# Tuning an antibody against a YgdI/YgdR family lipoprotein

The target is a YgdI/YgdR family lipoprotein from Verrucomicrobiaceae, possibly just one domain of it. The site is largely strands and loops, mixing hydrophobic side chains with polar and charged ones.

Target sequence: MIQRFCFALAALAMLACTSCSSSHYKITLRDGREFMTASKPEYNSKTGYYKFRALNDKDALIRSDEILMMNEL

Starting antibody Fv: VH: EVQLQESGPSLVKPSQTLSLTCSVTGDSITSGLWSWIRKFPGNKLEYMGYILGLGSTNYHPSLKSRISITRDTSKNQYYLQLNSVTTEDTATYYCARALKNYWGQGTSVTVSS VL: DIVLTQSPATLSVTPGDSVSLSCRASQSISSVLHWYQQKSHESPRLLIKYASTLQSGIPSRFSGSGSGTDFTLSINSVETEDFGMYFCQQMRSLPFTFGGGTKLEIK

Predicted complex (target, then binder):
């Protein structure tokens, strides 16, 4: 049940994604940076941002046009 | 079939640099999360750090001043350097593709005079 | 650093017994907890990712549960090949850490 879905019930982009699916992704940015996530990045079409859990105990946002690719690890 | 194999010295003197190679076959190291993990006497595991496919690394904070993880994509190998070793660095060293069931067999390294 | 405390340190059982191994995190790690088995003279083997996702090739007698700080690895009807060390690992936050392990041994 819990492991099969992640529903972003976050009220604001600053809130933790309590129902996000745990998973690790590599994000490659158009500027050449790459980093690892602690959750599957979830797109919000109203804001244009992906939301994910970072490896520093915080949620993070990144604008979709900054991303070159995302790969599940 | 993905295979990983550690190679390097089994005995290193204190204050020297430990250098290990992980040779990977069956998949490209440009995909995935490639790790160095060590097991101390007494069965304690430590995650030393990782390298991603474009060369980005992350290191355990206690090792950051003396660890380096690098790669050579043309040889499909990645490497561990650990500088200024002491007897506390005596361990079995593993290379692994994180989040997959691909591990090297491990290489035992003793730091001793 | 997130400390993972595994208990018991040693668990002595007879083949056929069902057992549970505990891993407790010093702070919430959501479900980003992985379980490994390591037999004597072998490399670790990944059993379960993300608290409960059984890995390919791992017998169905293994299962995992938990989230937040309390996690359990369960083995339904232990077989002789299951004896060895079991480690939990968190990959929620850097640095990634392992628990101290539970030794599963024959009674």

Heavy and light chain residues carry the prefixes H: and L:, while target residues have none. Numbering runs sequentially along each chain. Every structure and effect here is computed, and none has been confirmed by experiment. Each candidate is compared with the parent sequence, the best design up to that point.

## H:L54R

Is H:L54R tolerated without loss of affinity? No, predicted affinity falls sharply. In CDR-H2, H:Leu54 packs against Glu34 and hydrogen-bonds to it through its backbone. Arginine could in principle pair with that acid, but the candidate yields no reliable pose, suggesting that compact hydrophobic packing suits this spot better.

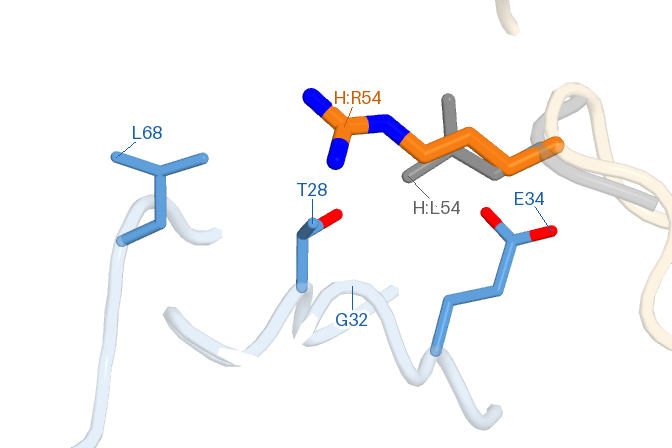
H:L54R near Thr28, Gly32 and Glu34, with the old side chain gray, the new one orange and target residues blue. In every panel, a dashed line is a polar contact in that particular model; some don't hold up in repeat predictions, and the text doesn't count them.

## L:H34N

Does binding drop with L:H34N? No, it is predicted to climb. L:His34 in CDR-L1 only grazes the target's His24, and the smaller asparagine makes no lasting target contact. L:Ser93 also loses its hydrogen bond to Asp57, so the contacts do not explain the gain. The mutation joins the parent sequence.

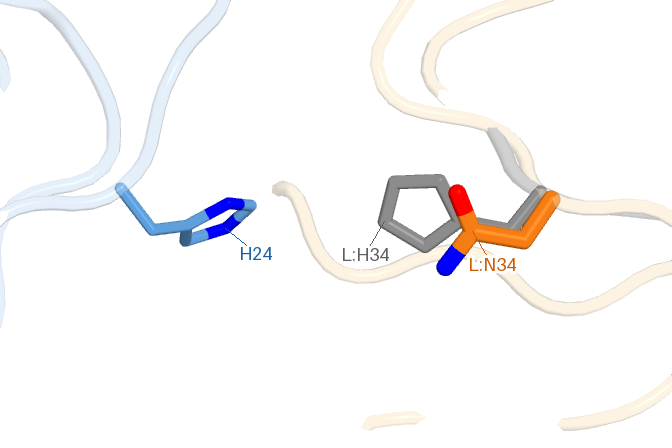
L:H34N beside the target's His24.

## H:L99V/L:Y50F

Does H:L99V/L:Y50F compromise binding? Yes, severely in the prediction, with no dependable pose. H:Leu99 in CDR-H3 packs against His24 and Leu73, while L:Tyr50 in CDR-L2 lies along Ser22, Ser23 and His24 and hydrogen-bonds to the histidine. Valine shortens one side chain and phenylalanine strips the hydroxyl from the other. Either or both could be responsible.

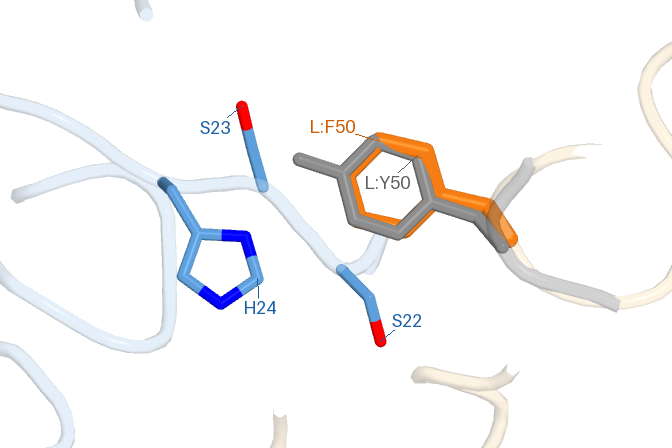
L:Y50F laid onto the earlier design's pose, with Ser22, Ser23 and His24.

## H:L54R with L:Asn34 in place

Does H:L54R leave the updated parent sequence binding better or worse? Much worse, by prediction. Again no trustworthy pose emerges to replace leucine's packing and backbone bond with Glu34. The long, charged side chain seems a poor match in either background.

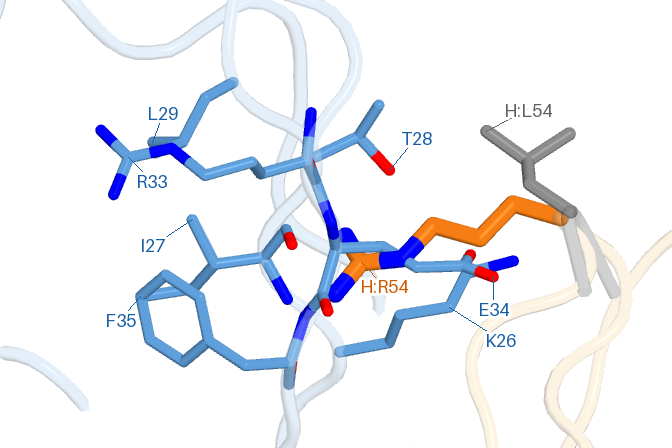
H:L54R laid onto the earlier design's pose, near Lys26, Thr28, Arg33 and Glu34.

## L:F96Y

Can the antibody take L:F96Y without losing affinity? No, the expected loss is large, and the pose becomes uncertain. L:Phe96 in CDR-L3 rests on Met36 and Leu55. Tyrosine adds only a hydroxyl, but these greasy neighbours probably offer it little room and no good hydrogen-bonding partner.

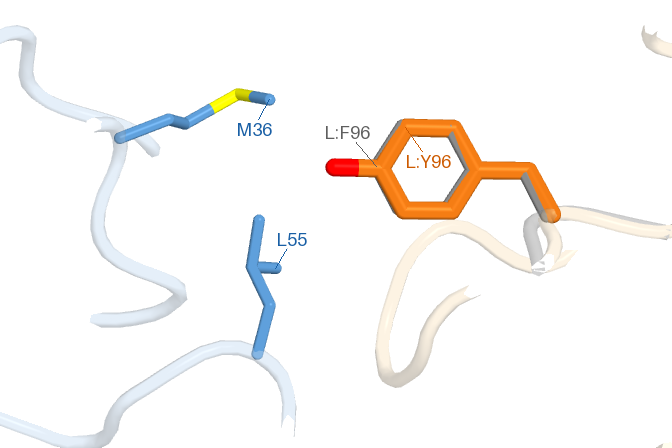
L:F96Y laid onto the earlier design's pose, with Met36 and Leu55.

## L:F96L

Does binding fall with L:F96L? Yes, modelled binding drops. Leucine is hydrophobic but fails to keep the ring's hold on Met36 and Leu55. L:Met91 picks up packing against His24 and Met36, and L:Ser93 regains its bond to Asp57, without making up the difference. The position appears to need both reach and a nonpolar tip.

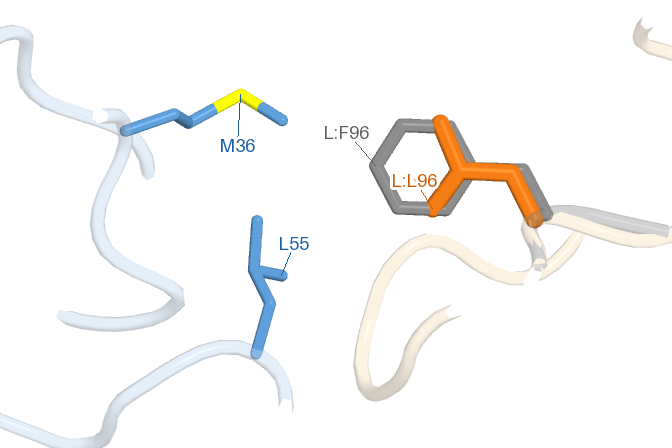
L:F96L with Met36 and Leu55.

## L:V32Q

Does L:V32Q hurt binding? Yes, predicted binding weakens. L:Val32 in CDR-L1 just brushes Ser22 and His24, whereas glutamine packs on Ser22 and hydrogen-bonds to the backbones of Ser22 and Ala38. The richer contacts do not account for the loss, though pulling a flexible amide out of water may cost more than its bonds repay.

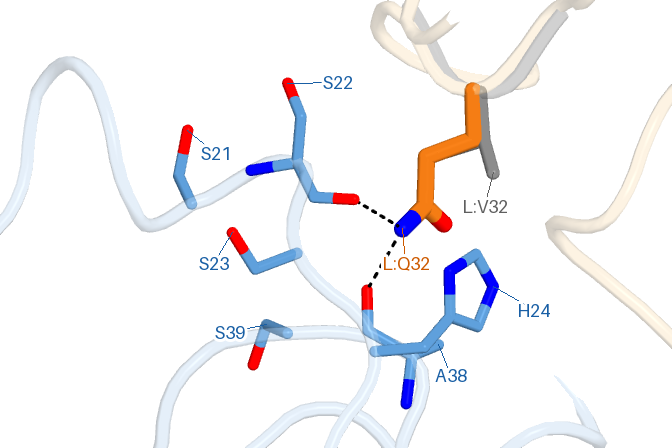
L:V32Q near Ser22, His24 and Ala38.

## L:Q27R

Is binding better or worse with L:Q27R? Better, as computed. L:Gln27 in CDR-L1 scarcely reaches Asp57, but the longer, positive arginine forms a salt bridge with it, a plausible source of the gain. L:Met91 also packs against His24, and L:Ser93 recovers its hydrogen bond to Asp57. The parent sequence now carries L:Q27R/L:H34N.

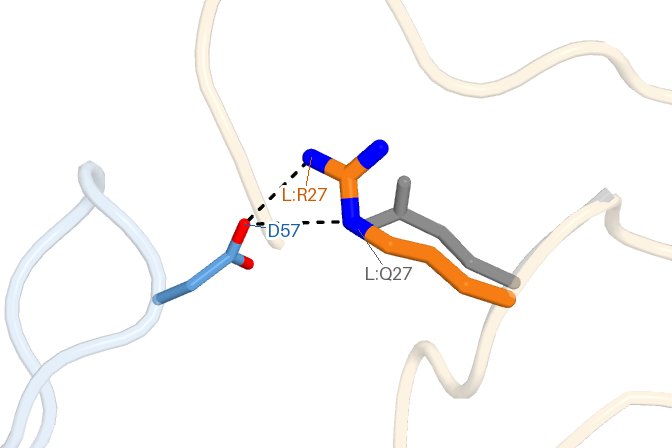
L:Q27R with Asp57.

## L:M91I

Is L:M91I tolerated with affinity intact? No, predicted affinity declines. Like L:Met91, isoleucine at this CDR-L3 position packs against His24 and bonds to it through the backbone. Next door, however, L:Arg92 loses its hydrogen bond to the Ala54 backbone and L:Ser93 its bond to Asp57. A stiffer, branched side chain may unsettle the loop.

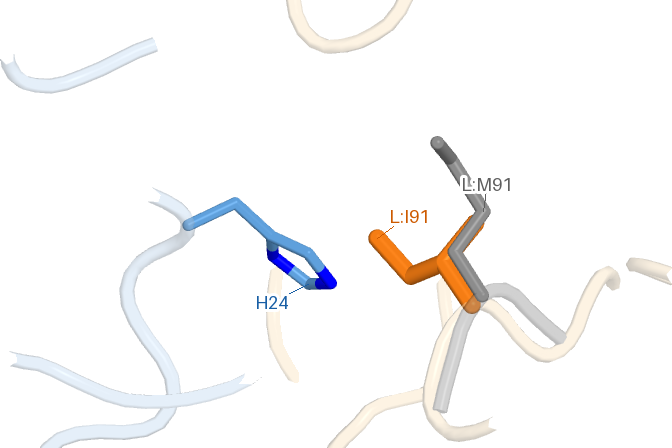
L:M91I with His24.

## L:M91E

Does binding drop with L:M91E? Yes, steeply in the prediction. Glutamate keeps the backbone bond to His24 but loses methionine's packing, and H:Ser56 gives up a hydrogen bond to the Glu34 backbone. Although unbranched like methionine, glutamate likely pays heavily for bringing a charge into this spot.

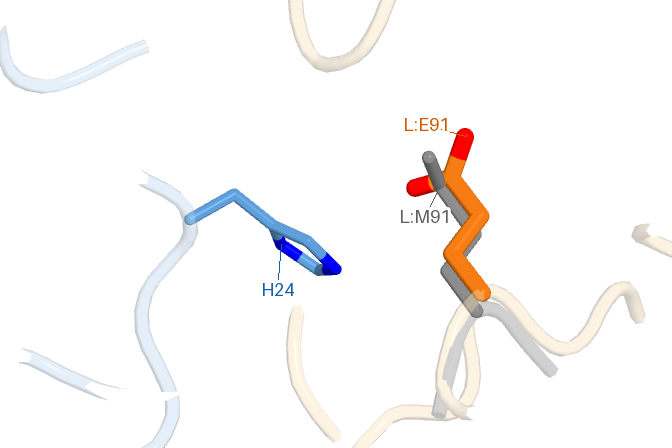
L:M91E with His24.

## H:G32Y

Does H:G32Y compromise binding? Yes, expected binding is far weaker. H:Gly32 in CDR-H1 sits at the fringe of Leu73, yet tyrosine finds no stable target contact. The H:Ser56 bond to the Glu34 backbone disappears, as does a like-charge approach between L:Arg92 and Arg53. These shifts explain little, but the loop may depend on glycine's small size or flexibility.

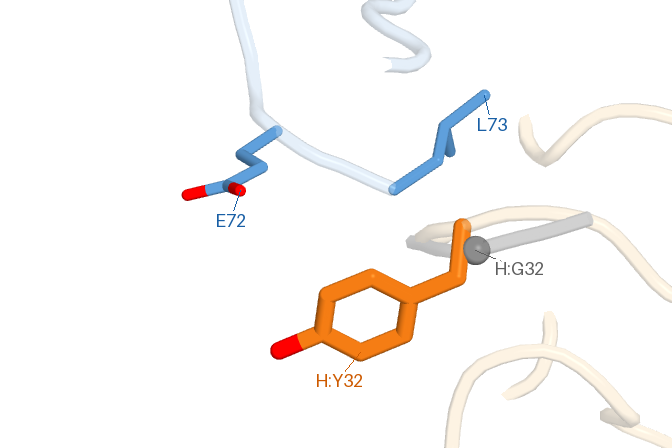
H:G32Y near Glu72 and Leu73.

## L:S93K

Does L:S93K leave binding better or worse? Neither, as predicted binding looks about equal. In CDR-L3, lysine trades serine's hydrogen bond to Asp57 for packing against Asn56 and Asp57. The L:Arg27 salt bridge, L:Met91's packing on His24 and L:Arg92's bond to Ala54 all vanish. Gains and losses may cancel, and the parent sequence stays.

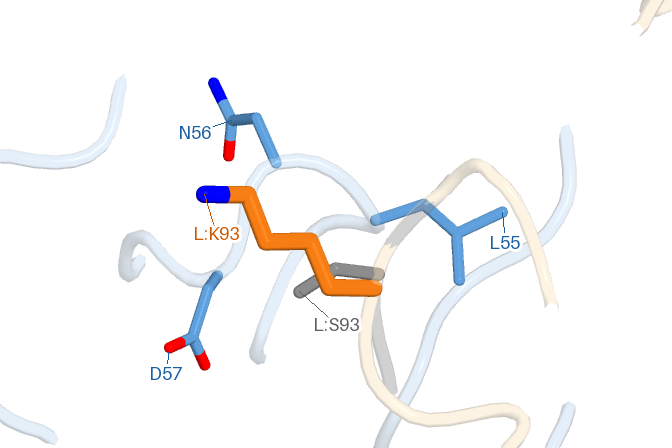
L:S93K with Leu55, Asn56 and Asp57.

## H:L52V

Is H:L52V tolerated without an affinity cost? No, the computed cost is large. H:Leu52 in CDR-H2 spans Lys26, Glu34 and Phe35, while the shorter valine meets Gly32 and Glu34 in a shifted pose. H:Leu33 comes off Met36, and H:Gly55 and H:Ser56 lose their backbone bonds to Glu34. Leucine's reach seems to keep the loop aligned with the target strand.

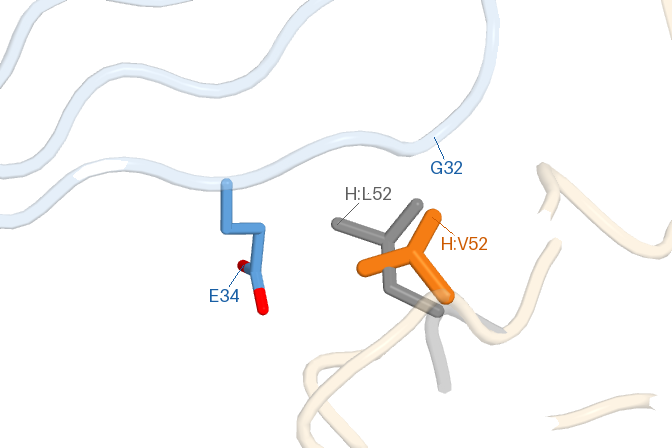
H:L52V with Gly32 and Glu34, the old binder laid onto the new pose.

## H:Y50S/L:S93T

Does binding fall with H:Y50S/L:S93T? No, it is predicted to rise. Serine gives up H:Tyr50's packing on Met36 in CDR-H2, and threonine packs against Asp57 where L:Ser93 forms a hydrogen bond. H:Leu52 now reaches Leu73, H:Asn58 meets Leu55 and L:Tyr50 bonds to Ser22, while L:Arg92 loses its bond to Ala54 and L:Leu94 its packing on Leu55.

Removing the bulky ring may let the interface settle differently, but neither mutation can be credited alone. Both enter the parent sequence.

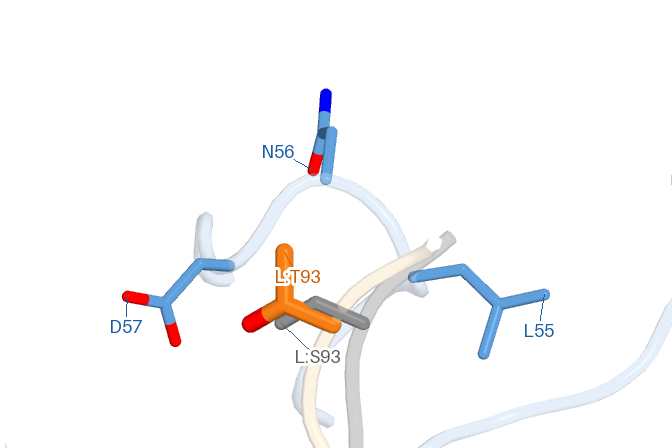
L:S93T with Leu55, Asn56 and Asp57.

## H:S56E/H:L99V

Does H:S56E/H:L99V impair binding? Yes, badly, according to the prediction. H:Ser56 in CDR-H2 packs against and hydrogen-bonds to Glu34, contacts that glutamate loses, while valine retains H:Leu99's packing on His24 and Leu73. H:Leu33 and H:Leu52 leave Leu73, and L:Leu94 replaces H:Asn58 against Leu55. Repulsion between the glutamates is plausible, but valine may share the blame.

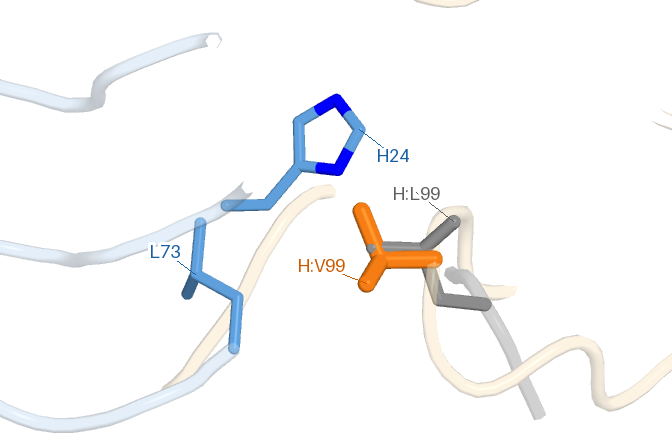
H:L99V with His24 and Leu73.

## L:M91I with H:Ser50 and L:Thr93 in place

Does L:M91I make this parent sequence bind better or worse? Far worse, as modelled. Isoleucine again preserves methionine's contacts with His24, and L:Leu94 gains packing on Leu55. But H:Leu52 swaps Phe35 for Met36, and H:Gly55 and H:Ser56 each lose a hydrogen bond to Glu34. Branching here may disturb the fit as far away as the heavy chain.

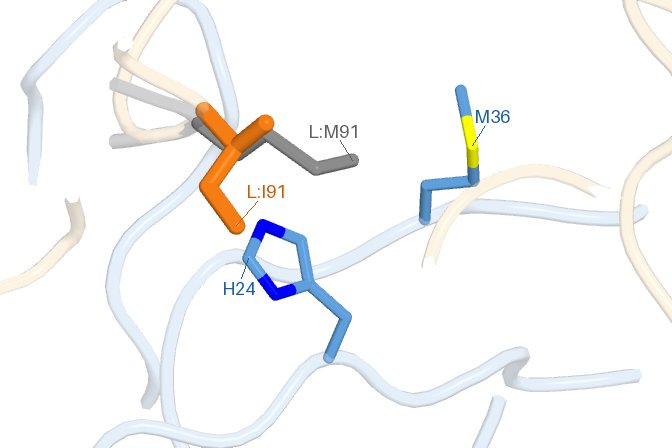
L:M91I with His24 and Met36.

## What this target wants from a binder

The best design carries H:Y50S/L:Q27R/L:H34N/L:S93T. It has a confidently modelled interface and is predicted to bind far better than the starting antibody.

Final sequence: VH: EVQLQESGPSLVKPSQTLSLTCSVTGDSITSGLWSWIRKFPGNKLEYMGSILGLGSTNYHPSLKSRISITRDTSKNQYYLQLNSVTTEDTATYYCARALKNYWGQGTSVTVSS VL: DIVLTQSPATLSVTPGDSVSLSCRASRSISSVLNWYQQKSHESPRLLIKYASTLQSGIPSRFSGSGSGTDFTLSINSVETEDFGMYFCQQMRTLPFTFGGGTKLEIK

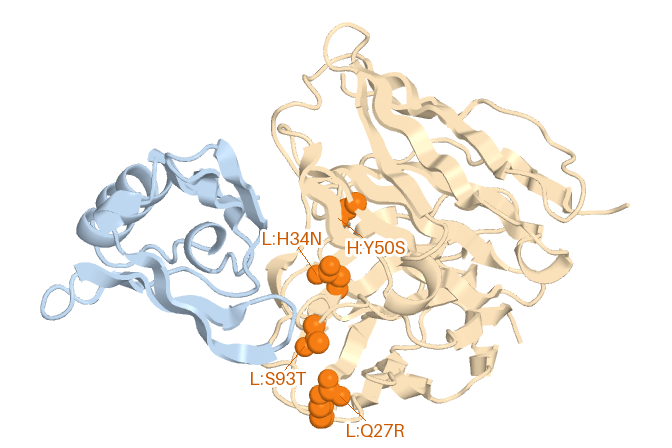
The whole final complex, with the target pale blue, the binder pale orange and side chains that differ from the start as orange spheres.

The predictions favor a CDR-H2 seated against Glu34, with leucines at H:52 and H:54 and backbone hydrogen bonds from H:Leu54, H:Gly55 and H:Ser56. Hydrophobic side chains cover Met36, Leu55 and Leu73, notably H:Leu33 and the plain aromatic ring of L:Phe96. His24 is held by flexible, uncharged L:Met91, along with L:Tyr50 and H:Leu99, although those last two are only tested in combination.

Around Asp57, arginine appears welcome and L:93 accepts varied polar residues. In the final model the salt bridge comes from L:Arg92 rather than L:Arg27, so the exact pairing is uncertain. Smaller side chains are favored at L:34 and, alongside L:Thr93, at H:50.

The predictions argue against arginine at H:54, valine at H:52, tyrosine at H:32, glutamine at L:32, branching or negative charge at L:91, and a hydroxyl or smaller side chain at L:96. Both paired changes containing H:L99V are also best avoided.